Reading a nanobody interface on an archaeal NifU domain protein

The starting design is a nanobody (VHH) of 125 residues that rests its CDR2 and CDR3 loops against a mostly helical surface. Its target is the NIF system FeS cluster assembly NifU C-terminal domain-containing protein from a Thermoprotei archaeon. All structures and binding outcomes here are computed predictions, not measurements.

Target sequence: MRPNNCKASYGDRYEKNRASPNIMDALREKIERAIDIYNRYRAPEAIASLISIDNKKVIIKFKGPFCVGCGISDWIEDFKYVLLEEFGMDTEIMELKEVRNEDSRWIIAIFKLLNP

Starting nanobody sequence: QVQLVETGGGLVQTGGSLRLSCKASGRTDGRLAMGWFRQAPGKERDFVAKIAAFSSYATYADSVKGRFTISRDNASNMVYLLMNNLKPEDTAVYYCAAGRLYFSGGRFRYVYDYWGQGTQVTVSS

Numbering runs sequentially along each chain, without an antibody numbering scheme. In the binder's CDR2, K50 forms a salt bridge with target E85, while A52, A53, F54, S55 and Y57 gather around target E86 and reach R33, I37, F87 and G88. In CDR3, F103 lies against target Y41 and R42, F108 lies against Y81 and V82, and Y110 hydrogen bonds to E86. Each design below is made from, and compared with, the best design so far.

What does K50Y do in CDR2?

Result: Predicted affinity falls. Binder K50 forms a salt bridge with target E85, and with tyrosine there the model finds no reliable pose. A neutral ring cannot supply the positive charge, which is the likely loss. The edit is dropped.

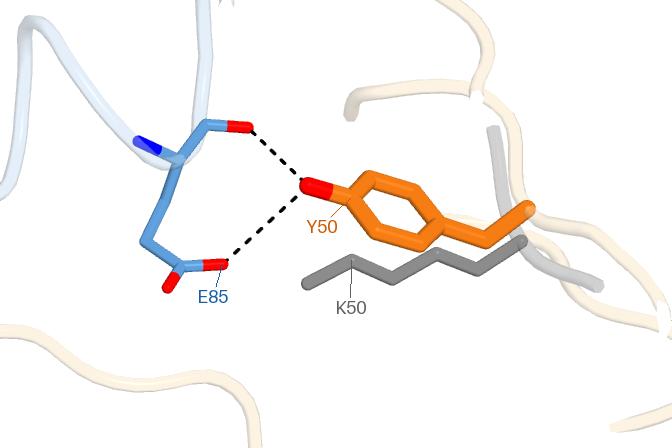
K50Y beside target E85, with the old side chain in gray, the new one in orange and target residues in blue. Each close-up shows one of several predicted models, with close polar atoms joined by dashes; a bond that most other predictions lack is treated as absent in the text.

How does Y110H fare in CDR3?

Result: Predicted affinity is about level. Histidine hydrogen bonds to target E86 just as tyrosine does, so one polar ring appears to stand in for the other. The binder keeps Y110.

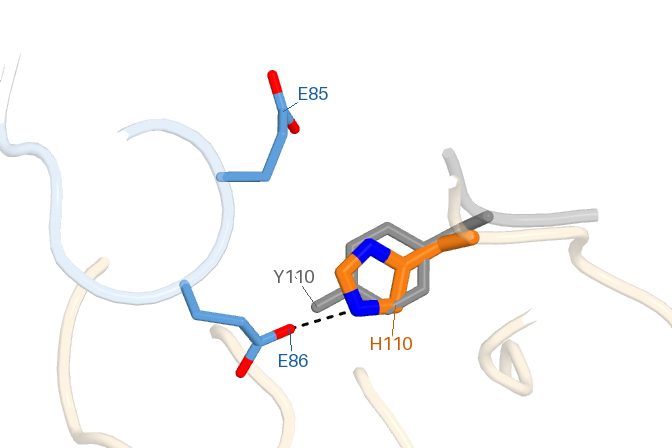
Y110H with target E85 and E86.

What follows from Y57L in CDR2?

Result: This design is a poorer predicted binder. Binder Y57 rests on target E86, F87 and G88, where a helix gives way to a loop. The leucine version has no dependable pose, perhaps because a shorter, branched side chain covers this patch less well than a flat ring. Y57 stays.

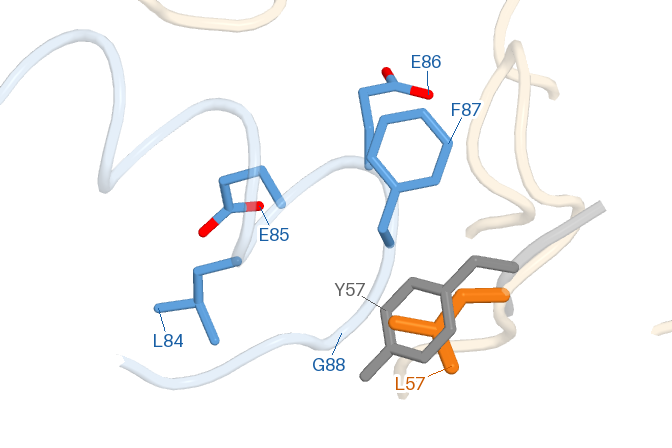
Y57L with target residues L84 through G88.

What happens with S55N+G106Y, one edit in each binding loop?

Result: The pair is less likely to bind, by the model. Binder S55 hydrogen bonds to the backbone of target E86 and touches F87, while G106 only grazes D74 and D78. With both enlarged, the binder cannot be placed with confidence. Either edit could be responsible, and neither is kept.

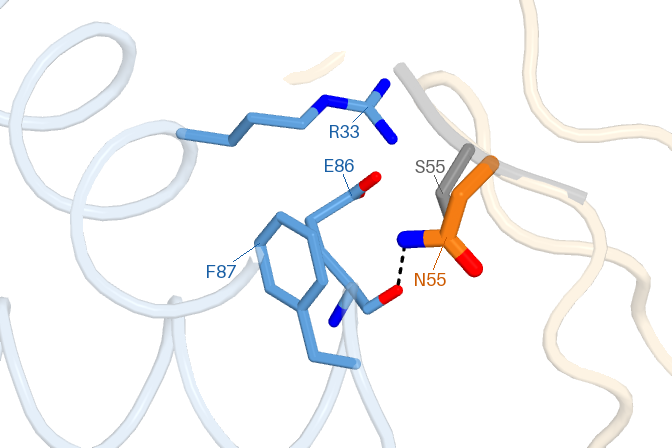
S55N with target R33, E86 and F87.

How does the model respond to L101E in CDR3?

Result: The modelled interaction gets much weaker. Binder L101 brushes target I37, Y41 and E86, and no reliable pose remains after the edit. Glutamate would put a negative charge beside hydrophobic side chains and another carboxylate, a plausible reason why such a lightly touching position matters so much. The edit is discarded.

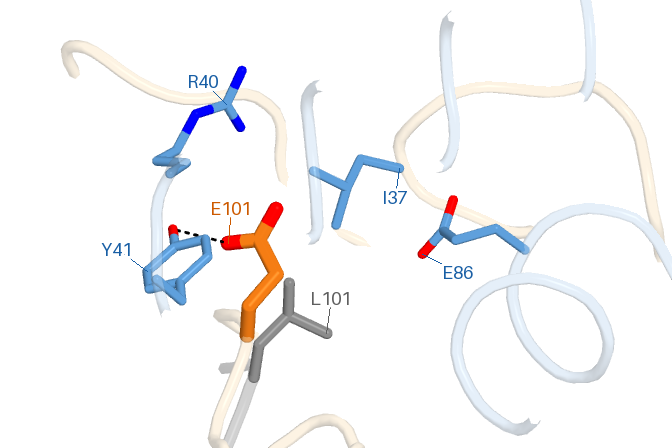
L101E with target I37, R40, Y41 and E86.

What does S55Y do on its own?

Result: The design is inferior by the score and lacks a dependable pose. Serine sits close enough to hydrogen bond to the backbone of target E86, so a large ring probably has too little room here. The binder keeps S55.

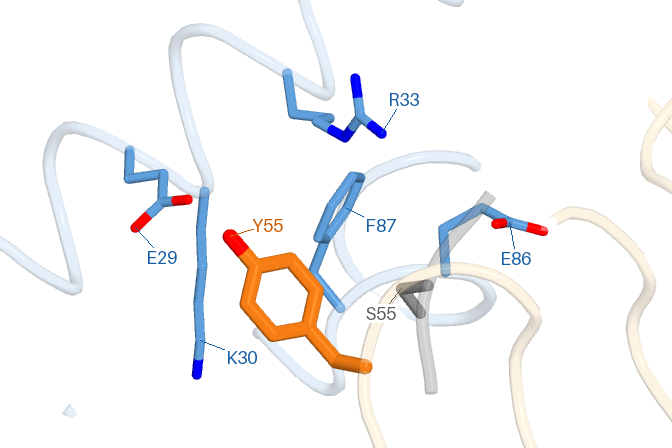
S55Y with target E29, K30, R33, E86 and F87.

What comes of the neighboring edits F54M+S55G?

Result: Predicted affinity hardly moves, although the contacts shift. Binder F54 makes backbone hydrogen bonds to target R33 and E86 and packs against I37 and E86. M54 leans on F87 instead, and G55 makes no lasting contact. Binder A53 loses its hydrogen bond to E86, and Y57 moves from E86 and F87 toward L84, while L101 gains target V82 and Y110 gains E85. The gains may offset the losses. The pair is not carried forward.

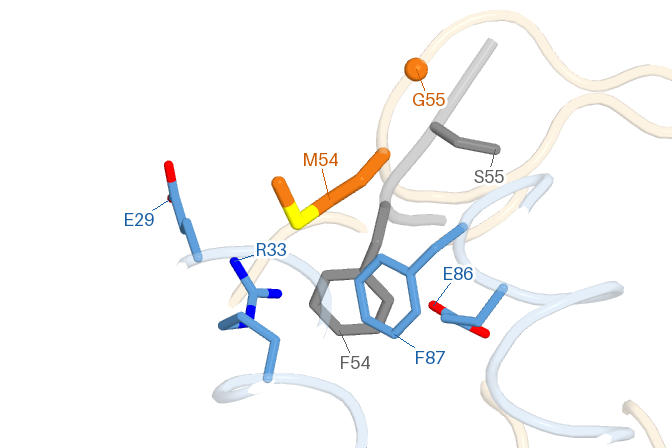
F54M+S55G with target E29, R33, E86 and F87, the old binder laid onto the new pose.

How does G106N fare in CDR3?

Result: The modelled interaction is essentially unchanged. Like glycine, asparagine only skims target D74 and D78, and its amide adds no hydrogen bond to them. G106 stays.

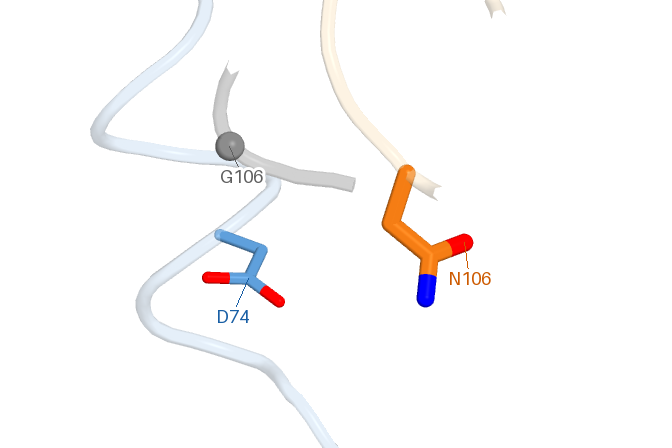
G106N near target D74, with the old binder laid onto the new pose.

What is the effect of F108L in CDR3?

Result: Predicted affinity rises. Binder F108 lies on target Y81 and V82, whereas L108 packs against Y41 and D78 and makes a backbone hydrogen bond to D78. Binder R109 and Y110 now both pack on target Y81, and Y110 also packs on E86. The smaller side chain seems to let this stretch of the loop settle more closely onto the helix. The F108L design becomes the best design so far.

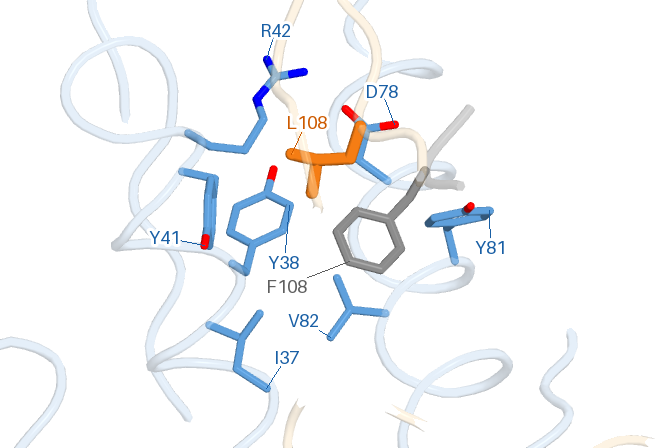
F108L with target I37, Y38, Y41, R42, D78, Y81 and V82.

With L108 in place, what does G106A do?

Result: The modelled interaction gets weaker. In this background the backbone of binder G106 hydrogen bonds to target R42, while alanine loses that bond and only grazes R42, D74 and D78. Glycine may permit the backbone shape the bond needs. Asparagine was tolerated earlier, but before this bond appeared. G106 is retained.

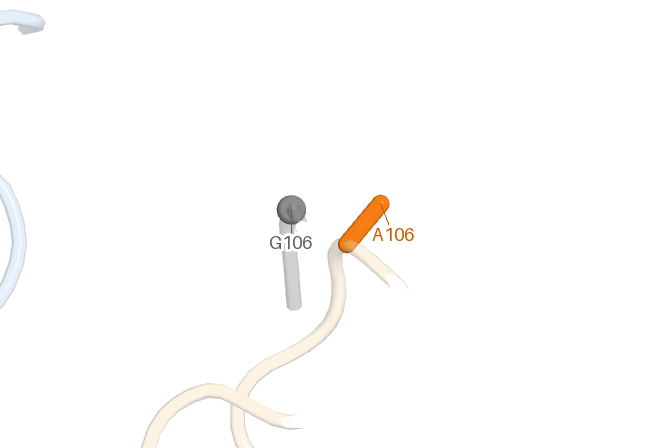
G106A, with no target residue close enough to be drawn.

What does the added hydroxyl of F54Y bring?

Result: The design is about equal by the score. Binder Y54 keeps the backbone hydrogen bonds to target R33 and E86 and the packing on I37 and E86. It trades packing on Y41 for hydrogen bonds to R40 and Y41. These may only repay the cost of taking polar groups out of water. F54 stays.

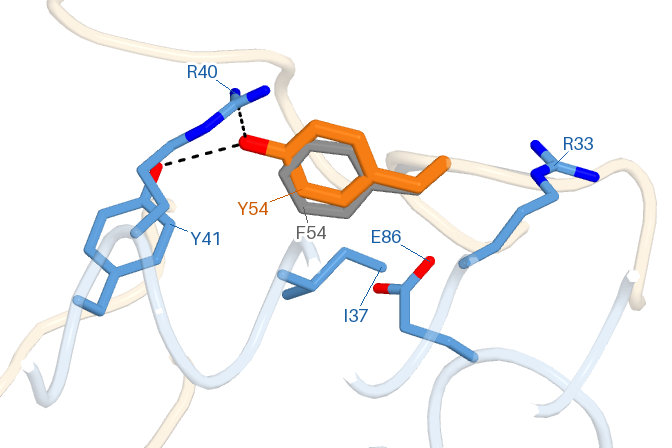
F54Y with target R33, I37, R40, Y41 and E86.

How does R31H fare in CDR1?

Result: The design is about as likely to bind, by the model. Binder R31 has no persistent contact with the target, and histidine only brushes R40, so little is lost or gained. The edit is not kept.

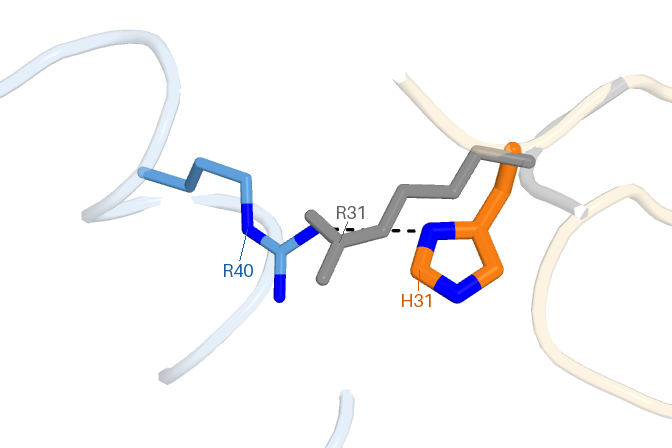
R31H near target R40.

What happens with S55I in CDR2?

Result: Predicted affinity falls sharply, and no reliable pose is found. Isoleucine branches close to the backbone and has no hydroxyl to offer target E86. Crowding is the likelier problem, since glycine also lacks the hydroxyl and is tolerated, at least alongside F54M. S55 remains.

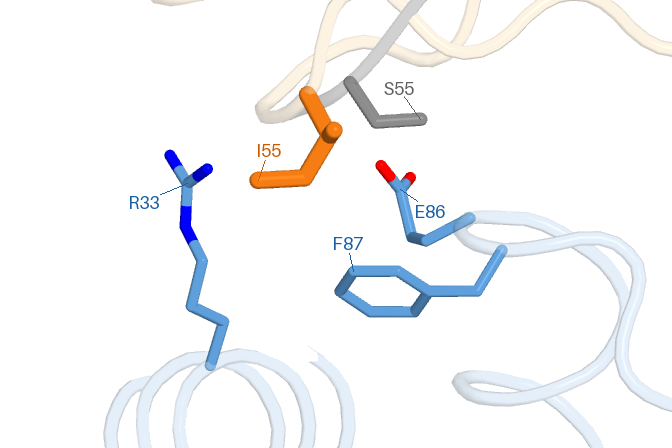
S55I with target R33, E86 and F87.

What follows from F103I in CDR3?

Result: This design is a better predicted binder. Binder F103 packs against target Y41 and R42, while I103 touches only R42. A lost contact does not explain the gain, though a smaller hydrophobic side chain might fit more easily here. F103I joins F108L in the best design so far.

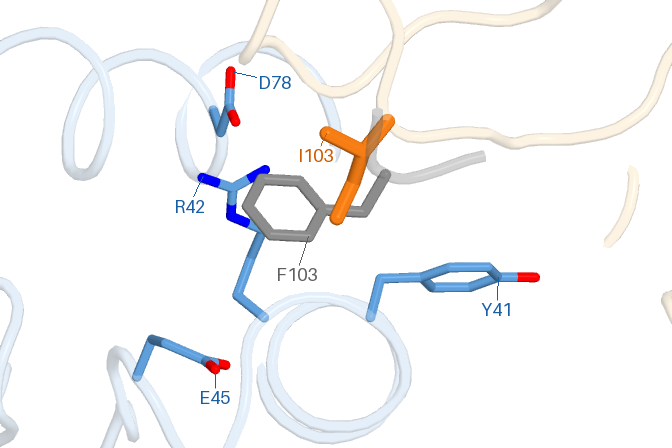
F103I with target Y41, R42, E45 and D78.

How does the pair Y57S+Y110D fare?

Result: The design is far inferior by the score, with no trustworthy pose. Binder Y57 covers target E86, F87 and G88. Binder Y110 packs on Y81 and E86 and hydrogen bonds to both, reaching Y81 through a backbone bond. The edits remove two rings and bring a negative charge near target E85 and E86. Both changes could hurt, but their shares cannot be separated, and both are dropped.

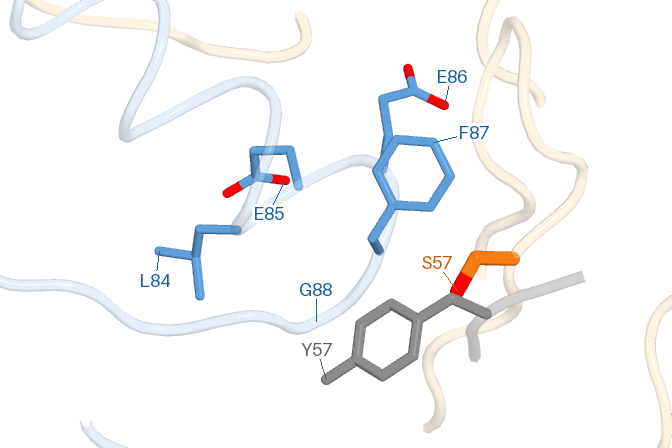
Y57S with target residues L84 through G88.

What comes of L101Y+Y110I, both in CDR3?

Result: The modelled interaction gets stronger. Binder L101 packs only on target Y41 at this stage, whereas Y101 spans I37, Y41, Y81 and E86 and hydrogen bonds to E86. I110 keeps the backbone hydrogen bond to Y81 and packs against E85, giving up the tyrosine's packing on Y81 and its contacts with E86. Position 101 appears to take over the bond to E86, but neither edit is tested alone, so the credit belongs to the pair. Both enter the best design so far.

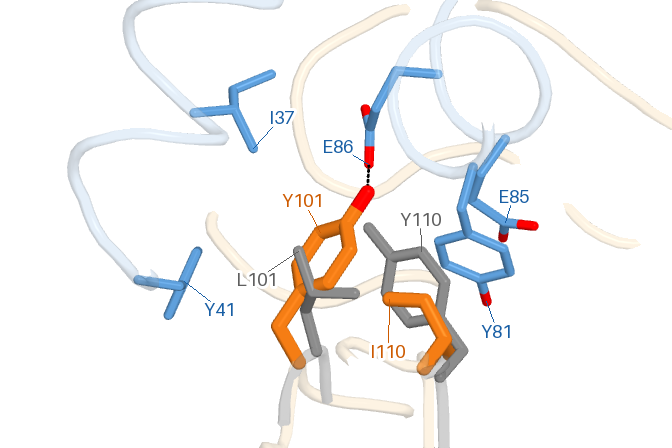
L101Y+Y110I with target I37, Y41, Y81, E85 and E86.

What does R31S do in this background?

Result: Predicted affinity holds steady. Binder R31 now lies near target R40, two positive charges side by side, and serine makes no lasting contact. Removing the like charge brings no clear benefit, which suggests that any repulsion is mild. R31 stays.

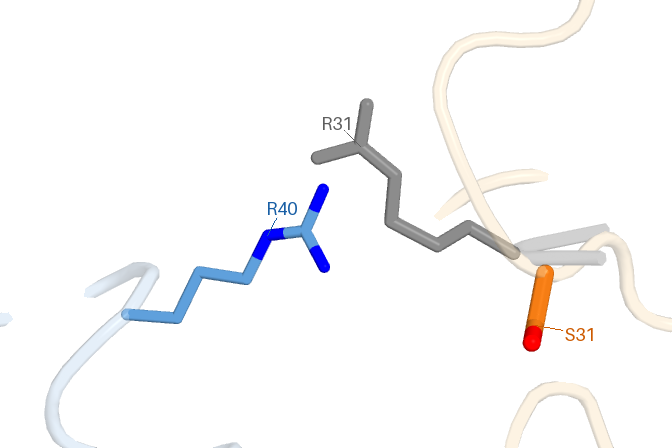
R31S near target R40.

How does R31V fare at the same position?

Result: The design is neither a better nor a poorer predicted binder. Valine removes the charge near target R40 but only grazes that residue. As with histidine and serine, the position seems too peripheral to matter much. The edit is not kept.

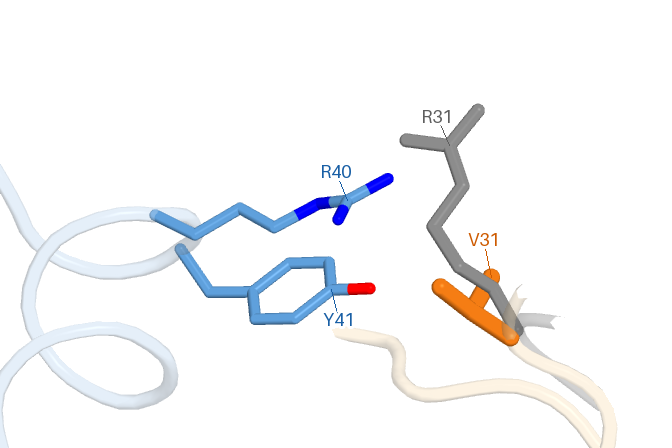
R31V with target R40 and Y41.

The best design overall carries L101Y+F103I+F108L+Y110I, all in CDR3. It is a far better predicted binder than the starting design, and its interface is modelled with confidence.

Final nanobody sequence: QVQLVETGGGLVQTGGSLRLSCKASGRTDGRLAMGWFRQAPGKERDFVAKIAAFSSYATYADSVKGRFTISRDNASNMVYLLMNNLKPEDTAVYYCAAGRYYISGGRLRIVYDYWGQGTQVTVSS

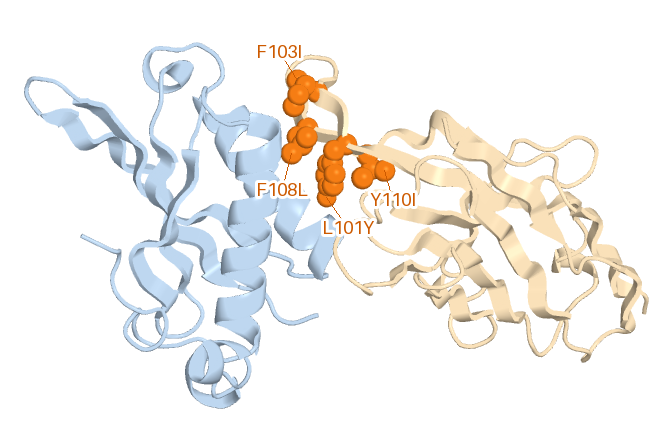
The whole final complex, with the target in pale blue, the binder in pale orange and the side chains that differ from the start as orange spheres.

What does this target want from a binder? Around target E85, E86 and F87, the predictions favor the original CDR2: a positive K50 to pair with E85, a small residue at 55, and the ring of Y57 over E86 to G88. At 54, phenylalanine and tyrosine do equally well, each packing on I37 and making backbone hydrogen bonds to R33 and E86.

In CDR3, the predictions favor medium-sized aliphatic side chains over phenylalanine at 103 and 108, against target R42, Y41 and D78. They also favor Y101, which covers I37, Y41 and Y81 and hydrogen bonds to E86, together with I110 beside E85. Binder R107 forms salt bridges with target D74 and D78, and R109 with D78, so positive charge looks well suited there, although neither position is varied. Glycine is the safest choice at 106, while position 31 accepts every replacement tried.

The predictions argue against bulk at 55, against giving up the charge at 50 or the ring at 57, and against alanine at 106. They also disfavor an acidic side chain near target E86, clearly at binder position 101 and possibly at 110.